Designing a minibinder against a Roseobacteraceae protein domain

How does a small protein hold on to a surface that mixes charged and aromatic side chains? Charges pay a price for leaving water unless they find suitable partners, while aromatic rings call for neighbours of a matching shape. That is the problem posed by this site on a large polyvalent protein associated domain-containing protein from Roseobacteraceae, where strands, loops and helices present arginines, acidic residues and tyrosines side by side.

The target sequence is: MTKRSPIYTATAKAWAAKPGEPVSVGLTDTAKLIRGALKAKFPRTKFSVRTSRFSGGTSIDISWTDGPTAELVDSITGPFQSGGFDGMIDMAFSVGGWLYPDGTAAFRETSGTEGSAGMVPAAAGEPGTDGAIPVRFGGKYVHTRRETTLAHMQRTLTSYAARWPGCPLAEAIKAGEVGVEPGRYGAWEYTGNPGAIRGAVGKGGHYGGDVALSHHAARRMTAA

The starting design, a 63-residue minibinder, is: MKIIKEENVKIVFFESDGAFEYKGKLYRVYRPHKQNGKLHYTFEYKGKKYFKTMRSILKLIDK

Structure prediction before any mutation:
């Protein structure tokens, strides 16, 4: 799984010609890199990767059904995002990246504002380890959206019950007393015995049925 | 799951996929980003994509 990316090869040539500056990787090429990285990591999942240009910026929109959690996908695609603060995690993103020979990426410099480490200047200059070259990716925002099916969520419950024998929630699922249904806001919610749902979550894991189910699905469905 | 409350609406996120209810209808947004000190959401509406504050999104819906 060490196939060299043609985009890396072209980008490395451009950088060698002007090594004091990070190379700009355009929106379309950034999307192609994302597609390749996702196919290599999650070959059985079909991803839609679409680019958009609009008055508020550019975006790369990634969607898929079931398959890996969005957290796992974000770990692969996040370094390709060049835009500002992520309001969900209250952290500033670096505007620069490392591009590796296989077409994967990493954050080149990490910083925060408002209580994080200092700002990351978008400095180039030196090559990274393992053949990494400094780049600026063209997609300002990288968005992920995972759709889950009823069948996927039902399998998630079955897997949970099998992994946690003796747990009250797991026993209720095995007994057919707890199920899953679509809830508000595109969420999934437990159905059935409220006491089994509430009591089974434990003190460290859950804040409600839909939170618990969403969290459980995230942990269970790391697809090949 | 995260909940953001703005402009008298509740925006609920599962991972990066957000939704809110407004005037009896359900709408979807992507996770927000801060710009100029305010949260802005990517919002697809009637075939177009926008990057707007929730206030602007609600005004867009109300037209």
């Amino acid at each position: 799984m060490t196939k060299r990316s043609p985009i890396y090869t072209a980008t490395a040539k451009a950088w060698a010609a002007k090594p004091g500056e990070p190379v700009s990787v355009g929106l379309t090429d950034t999307a192609k890199l994302i597609r390749g990285a996702l196919k290599a990591k999650f070959p059985r999942t079909k991803f839609s990767v679409r680019t958009s240009r609009f008055s508020g910026g550019t975006s790369i929109d990634i969607s898929w059904t079931d398959g890996p959690t969005a957290e796992l996908v974000d770990s692969i695609t996040g370094p390709f995002q060049s835009g500002g603060f992520d309001g969900m995690i209250d952290m500033a993103f670096s505007v620069g990246g490392w591009l590796y020979p296989d077409g994967t990426a990493a954050f080149r410099e990490t910083s925060g504002t408002e209580g994080s480490a200092g700002m990351v200047p978008a400095a180039a200059g030196e090559p990274g380890t393992d053949g990494a070259i400094p780049v600026r990716f063209g997609g300002k925002y990288v968005h992920t959206r995972r759709e889950t099916t009823l069948a996927h969520m039902q399998r998630t419950l079955t897997s949970y019950a099998a992994r946690w024998p003796g747990c009250p929630l797991a026993e209720a699922i095995k007994a057919g007393e707890v199920g899953v249904e679509p809830g508000r806001y595109g969420a999934w919610e437990y159905t059935g015995n409220p006491g089994a749902i509430r009591g089974a979550v434990g003190k460290g894991g859950h804040y409600g049925g839909d939170v618990a189910l969403s969290h459980h699905a995230a942990r269970r469905m790391t697809a090949a | 799951m995260k909940i953001i409350k703005e402009e008298n609406v509740k925006i609920v996120f599962f991972e990066s996929d957000g939704a809110f209810e407004y005037k009896g209808k359900l709408y979807r947004v992507y996770r927000p980003h801060k710009q100029n000190g305010k949260l802005h959401y990517t919002f697809e509406y009637k075939g177009k994509k926008y990057f707007k504050t929730m206030r602007s999104i609600l005004k867009l819906i109300d037209k």

Every structure and outcome here is a computational prediction, and none comes from a laboratory measurement. Each round alters the best design so far and is judged against it.

1. Q: Is T42H predicted to disrupt the binder's association with the target? A: Yes, the modelled association is disrupted. The binder's Thr42 sits on a strand, where it lies against the target's His143 and hydrogen bonds to it. With histidine there, the binder cannot be placed reliably on the target. Threonine offers a hydroxyl on a short side chain well suited to strands, and a bulkier ring may be unable to make the same bond in the same space. Thr42 stays.

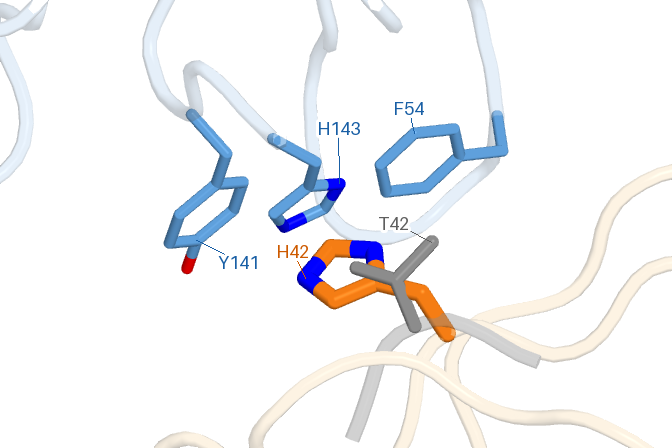
T42H near the target's Phe54, Tyr141 and His143, with the old side chain in gray, the new one in orange and target residues in blue. Dashes in these pictures mark polar contacts in a single prediction; some don't hold up in repeat predictions, and the text doesn't count them.

2. Q: Should R28H go into affinity maturation? A: Yes; it is predicted to boost binding. The binder's Arg28, on a strand, forms a salt bridge with the target's Glu147 but also presses its positive charge close to the target's Arg145. Histidine, usually neutral, keeps the contact with Arg145 and gives up both the bridge and the repulsion. Elsewhere, the binder's Tyr30 loses contact with the target's Arg145, as does the binder's Phe51 with the target's Phe54. Relief of the repulsion plausibly outweighs these losses. R28H is carried forward.

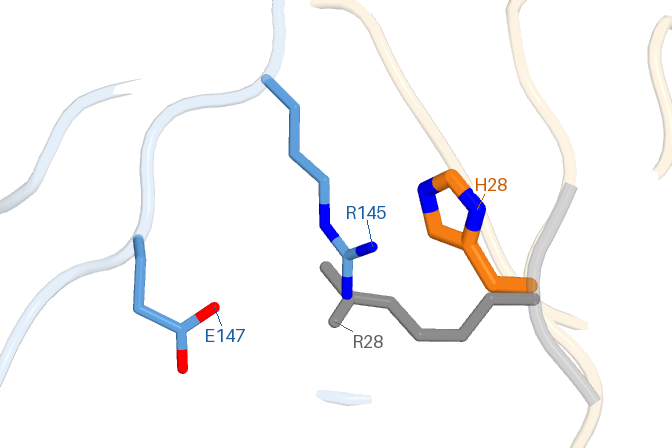
R28H with the target's Arg145 and Glu147.

3. Q: What is E21N likely to do to binding? A: Likely diminish it, and greatly. The binder's Glu21, another strand residue, forms a salt bridge with the target's Arg184 and rests against the target's Tyr185. Asparagine is shorter and uncharged, and the variant yields no dependable bound structure. Losing both the reach and the charge needed to meet Arg184 is a reasonable explanation. Glu21 is kept.

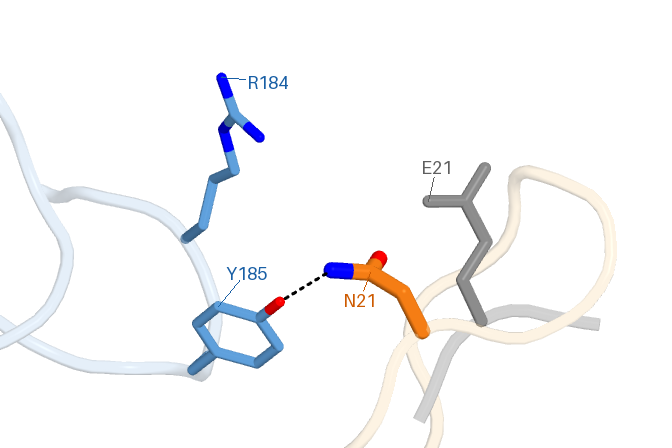
E21N with the target's Arg184 and Tyr185.

4. Q: Is the interaction likely to be reinforced by F14M together with E15R? A: No, it is likely to be badly undermined. Both positions lie in a binder loop. Phe14 contacts the target's Tyr185 and Ala187, while Glu15 hydrogen bonds to the backbone of the target's Ala70 and forms a salt bridge with its Arg146. The variant has no trustworthy placement. Reversing a charge beside Arg146 is an obvious suspect, but exchanging a rigid ring for flexible methionine could also matter. Neither substitution is kept.

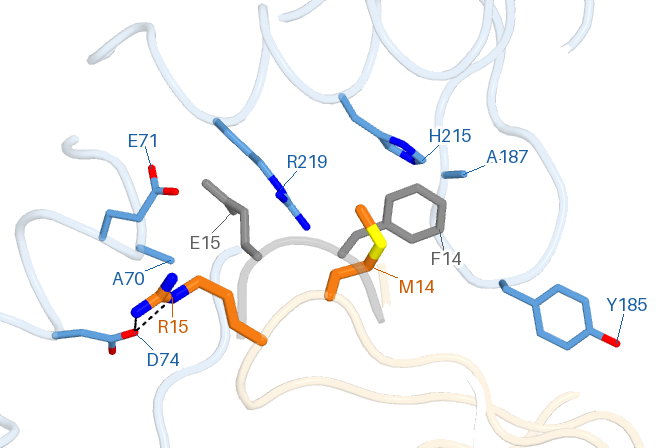
F14M and E15R with the target's Ala70, Glu71, Asp74, Tyr185, Ala187, His215 and Arg219.

5. Q: What is the predicted binding consequence of N36L? A: Improvement. The binder's Asn36, in a loop, makes no consistent contact with the target, and leucine only grazes the target's Asp90. Meanwhile the binder's Ala19 loses its close contact with the target's Tyr185. These contacts do not explain the gain. N36L joins R28H in the best design so far.

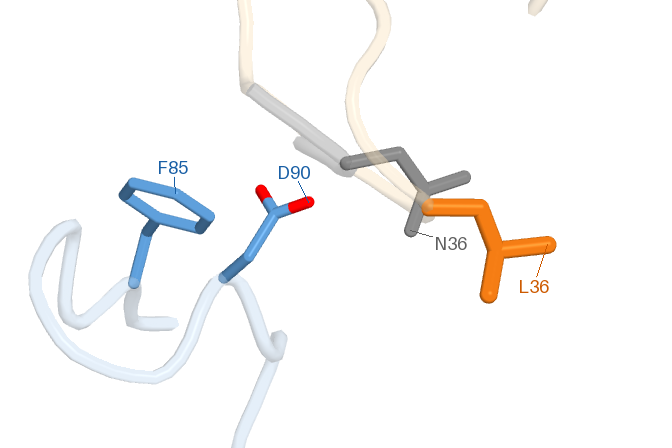
N36L with the target's Phe85 and Asp90.

6. Q: Is the L26A variant expected to be a stronger binder? A: No, it is predicted to be much weaker. The binder's Leu26 extends from a strand to meet the target's Tyr185. Alanine still touches that tyrosine, but the binder's Val12 no longer does. The smaller side chain probably covers less of the ring and loosens the hydrophobic cluster around it. Leu26 remains.

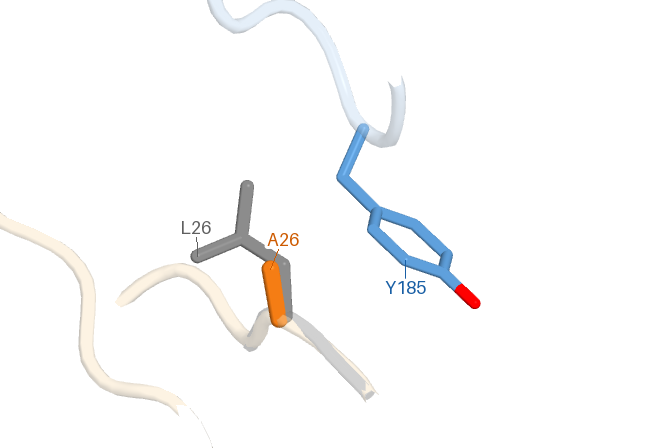
L26A with the target's Tyr185, the old binder laid onto the new pose.

7. Q: Is V12L predicted to disrupt association with the target? A: Yes, the modelled association is severely disrupted. The binder's Val12, on a strand, lies against the target's Tyr185. Leucine does too, and the binder's Glu21 even gains a hydrogen bond to that tyrosine, so the contacts alone do not account for the decline. Perhaps valine's compact shape, branched close to the backbone, suits this strand and cluster better. Val12 is retained.

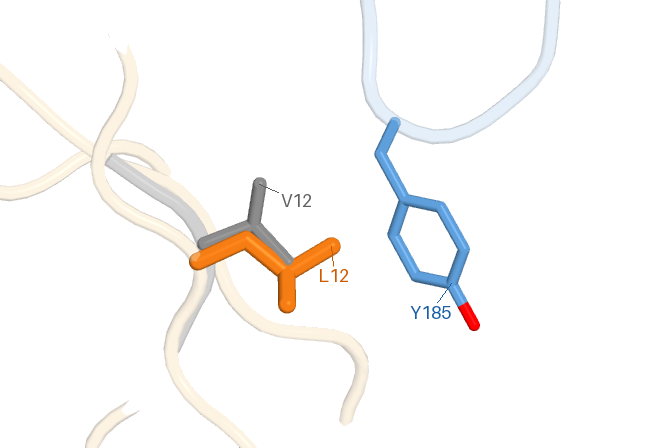
V12L with the target's Tyr185.

8. Q: Should G18L and L36F go into affinity maturation together? A: No; the pair is predicted to undermine binding heavily. The binder's Gly18, in a strand, only brushes the target's Arg220, and Leu36 is similarly marginal beside the target's Asp90. With both enlarged, no credible complex emerges. Glycine may permit a backbone shape that leucine resists, or either larger side chain may crowd its neighbours; this round cannot separate those possibilities. Both substitutions are dropped.

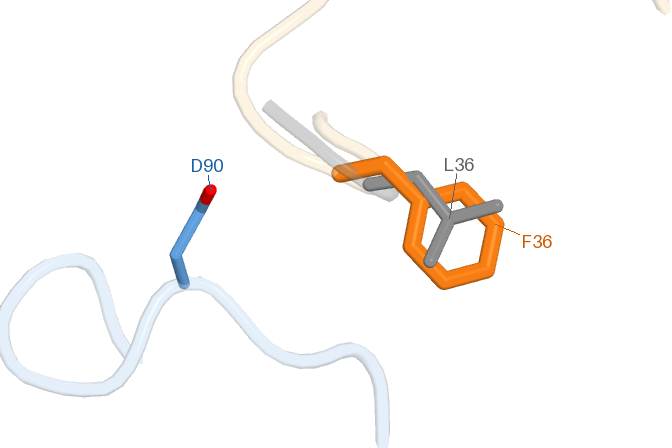
L36F with the target's Asp90, the variant laid onto the earlier design's pose.

9. Q: What is E15D likely to do to binding? A: Likely diminish it sharply. In the best design so far, the binder's Glu15 forms salt bridges with the target's Arg146 and Arg219, and hydrogen bonds to the backbone at the target's Ala70 and Ala218. Aspartate keeps the charge on a side chain one carbon shorter, yet the binder's placement becomes uncertain. This suggests that the acid needs glutamate's length to reach its partners. Glu15 stays.

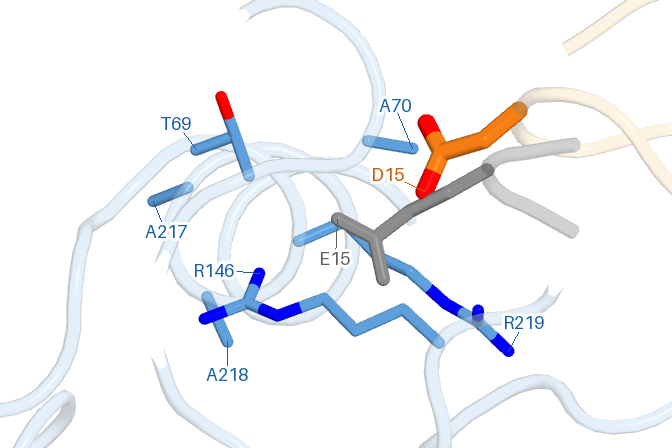
E15D with the target's Thr69, Ala70, Arg146, Ala217, Ala218 and Arg219.

10. Q: Is the interaction likely to be reinforced by D17E together with E21R? A: No, it is likely to be greatly undermined. The binder's loop residue Asp17 forms salt bridges with the target's Arg145 and Arg220, and Glu21 pairs with the target's Arg184. The variant lengthens the first acid, reverses the charge of the second, and has no reliable bound arrangement. Arginine facing Arg184 could be enough to explain this, which leaves the effect of D17E alone unknown. Neither is adopted.

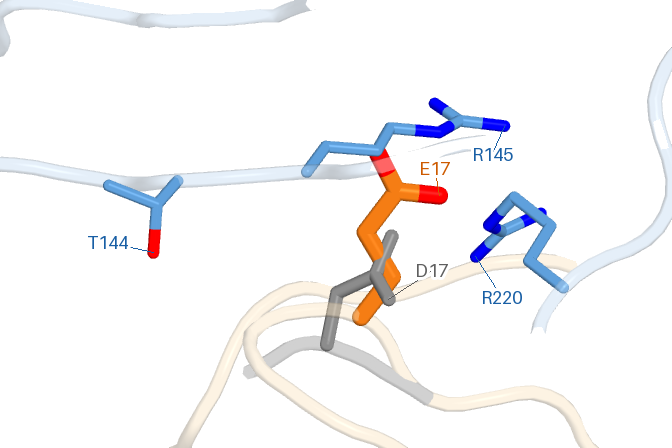
D17E with the target's Thr144, Arg145 and Arg220, the variant laid onto the earlier design's pose.

11. Q: What is the predicted binding consequence of F14L with A19R? A: Improvement. The binder's Leu14 keeps the phenylalanine's contacts with the target's Gly186 and Ala187 while giving up those with Ala218 and Arg220. On a binder strand, Ala19 scarcely reaches the target's Tyr185, whereas Arg19 lies against it and forms a salt bridge with the target's Glu147, the partner released by R28H. The apparent costs are a positive charge near the target's Arg145 and looser contact between the binder's Ser16 and the target's Thr144. The new bridge and tyrosine contact may compensate, although neither substitution can be credited alone. Both are carried forward.

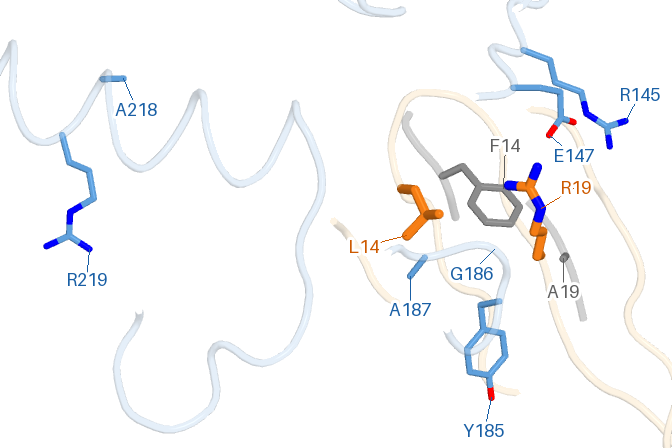
F14L and A19R with the target's Arg145, Glu147, Tyr185, Gly186, Ala187, Ala218 and Arg219.

12. Q: Is the Y30N variant expected to be a stronger binder? A: No, it is predicted to be far weaker. The binder's Tyr30, in a loop, rests against the target's His143. Asparagine keeps that contact and adds a hydrogen bond, but the binder shifts on the target. Its Leu14 leaves the target's Gly186, its Arg19 moves away from Arg145, and its Lys49 loses a hydrogen bond to the target's Ser52. The broad ring may help seat the binder in a way that a small amide cannot. Tyr30 is kept.

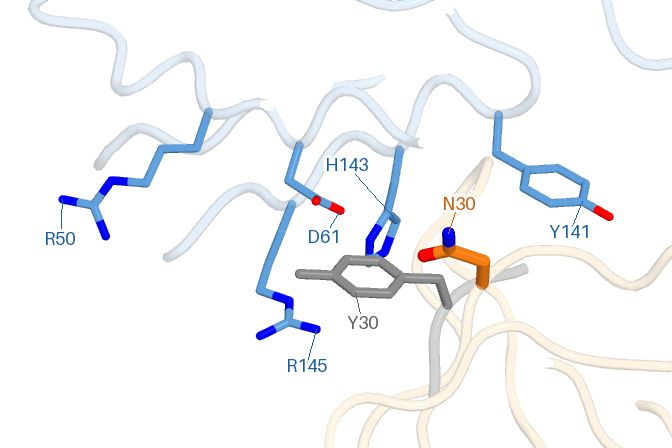
Y30N with the target's Arg50, Asp61, Tyr141, His143 and Arg145.

13. Q: Are E21L and Y30R together predicted to disrupt association? A: Yes, the modelled association is severely disrupted. Leucine cannot reproduce the salt bridge from the binder's Glu21 to the target's Arg184, and arginine replaces the ring beside the target's His143 with a flexible, positive side chain. No convincing bound structure results. Both positions have already proved sensitive on their own, so either change could be responsible. The best design so far is unchanged.

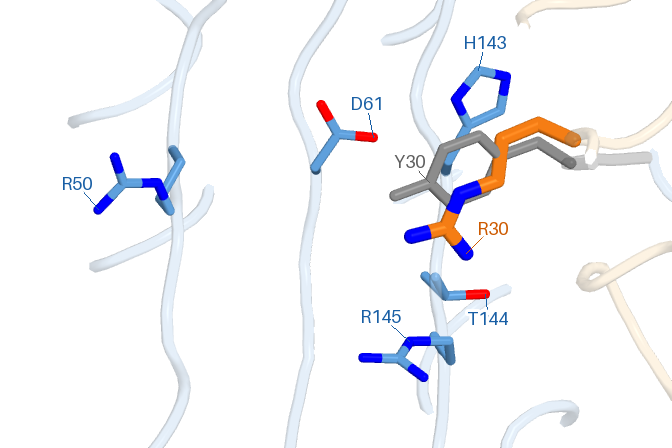
Y30R with the target's Arg50, Asp61, His143, Thr144 and Arg145.

14. Q: Should E44D go into affinity maturation? A: Optional; predicted binding is about the same. The binder's Glu44, on a strand, has only glancing contact with the target's Arg50, and aspartate puts its charge near the target's likewise negative Asp61. The binder's Lys49 loses hydrogen bonds to the target's Ser52 and Ser59, while the binder's His33 gains one to the target's Gln81. These changes may roughly cancel. With no clear gain, Glu44 stays.

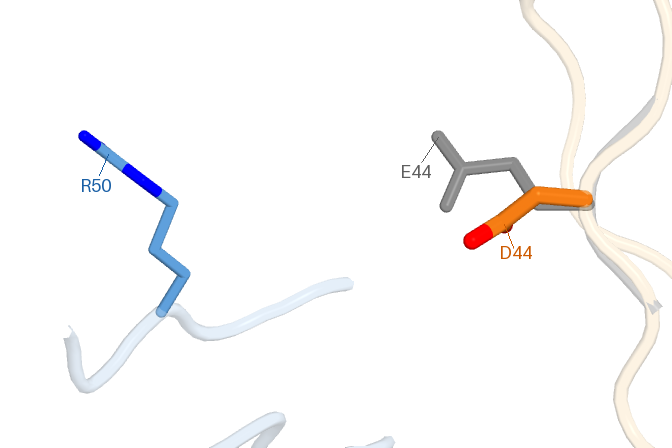
E44D with the target's Arg50.

15. Q: What is E21G likely to do to binding? A: Likely diminish it greatly. Glycine removes the binder side chain that meets the target's Arg184 and Tyr185, and may also make the strand less stable. Once more, the binder cannot be positioned with any certainty. Every replacement tried here, alone or paired, removes the negative charge, which points to the salt bridge as the common loss. Glu21 remains.

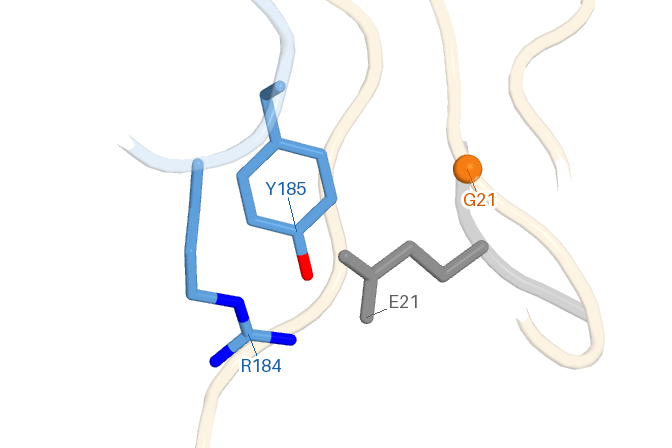
E21G with the target's Arg184 and Tyr185, the variant laid onto the earlier design's pose.

16. Q: Is the interaction likely to be reinforced by R31F? A: No, it is likely to be strongly undermined. The binder's Arg31 reaches from a loop to form a salt bridge with Asp74 on a target helix, whereas phenylalanine finds no lasting partner. The binder's Arg19 moves away from the target's Arg145 and gains hydrogen bonds to the backbone of Tyr185 and Gly186. However, the binder's Leu14 loses contact with Gly186, and its Asp17 approaches the target's similarly charged Glu147. The lost bridge probably helps hold the interface in register. Arg31 is retained.

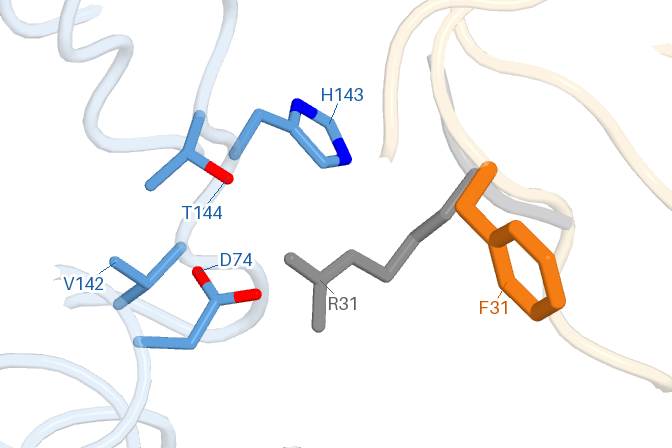
R31F with the target's Asp74, Val142, His143 and Thr144.

The overall best design comes from round 11 and carries F14L, A19R, R28H and N36L. It is predicted to bind far better than the starting design, with a confidently modelled interface.

Its sequence is: MKIIKEENVKIVFLESDGRFEYKGKLYHVYRPHKQLGKLHYTFEYKGKKYFKTMRSILKLIDK

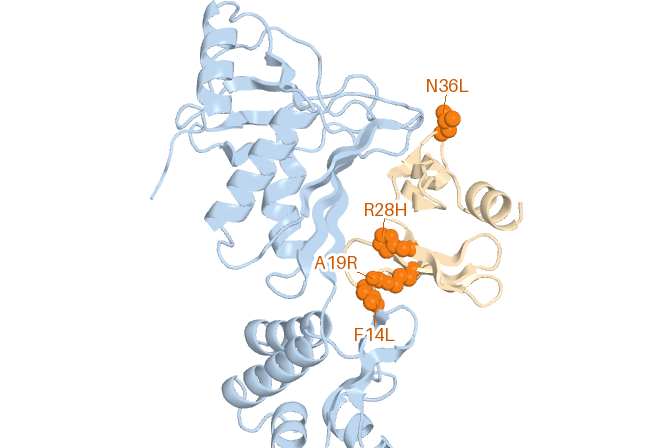
The whole final complex, with the target in pale blue, the binder in pale orange and side chains that differ from the start as orange spheres.

What does this target want from a binder? The predictions favor well-placed complementary charges: Glu21 for the target's Arg184, the full length of Glu15 for its Arg146, and Arg31 for its Asp74. Near the target's Arg145, they favor histidine over arginine at binder position 28, and His28 hydrogen bonds to that residue in the final model. Arg19, favored together with Leu14, supplies a partner for the target's Glu147. The binder's Asp17 and Lys49 also form salt bridges, with the target's Arg145 and Asp61 respectively, though neither is tested alone.

The predictions also favor a precise fit around the target's rings: Val12 and Leu26 against Tyr185, and aromatic Tyr30 and small, polar Thr42 against His143. Leucine is preferred to asparagine at binder position 36 for reasons the contacts leave unclear. The changes to avoid, by these predictions, are removing the charges at binder positions 21 and 31, shortening Glu15, shrinking Leu26 or Tyr30, and enlarging Val12 or Thr42. An added hydrogen bond is no assurance of better predicted binding when the surrounding fit changes.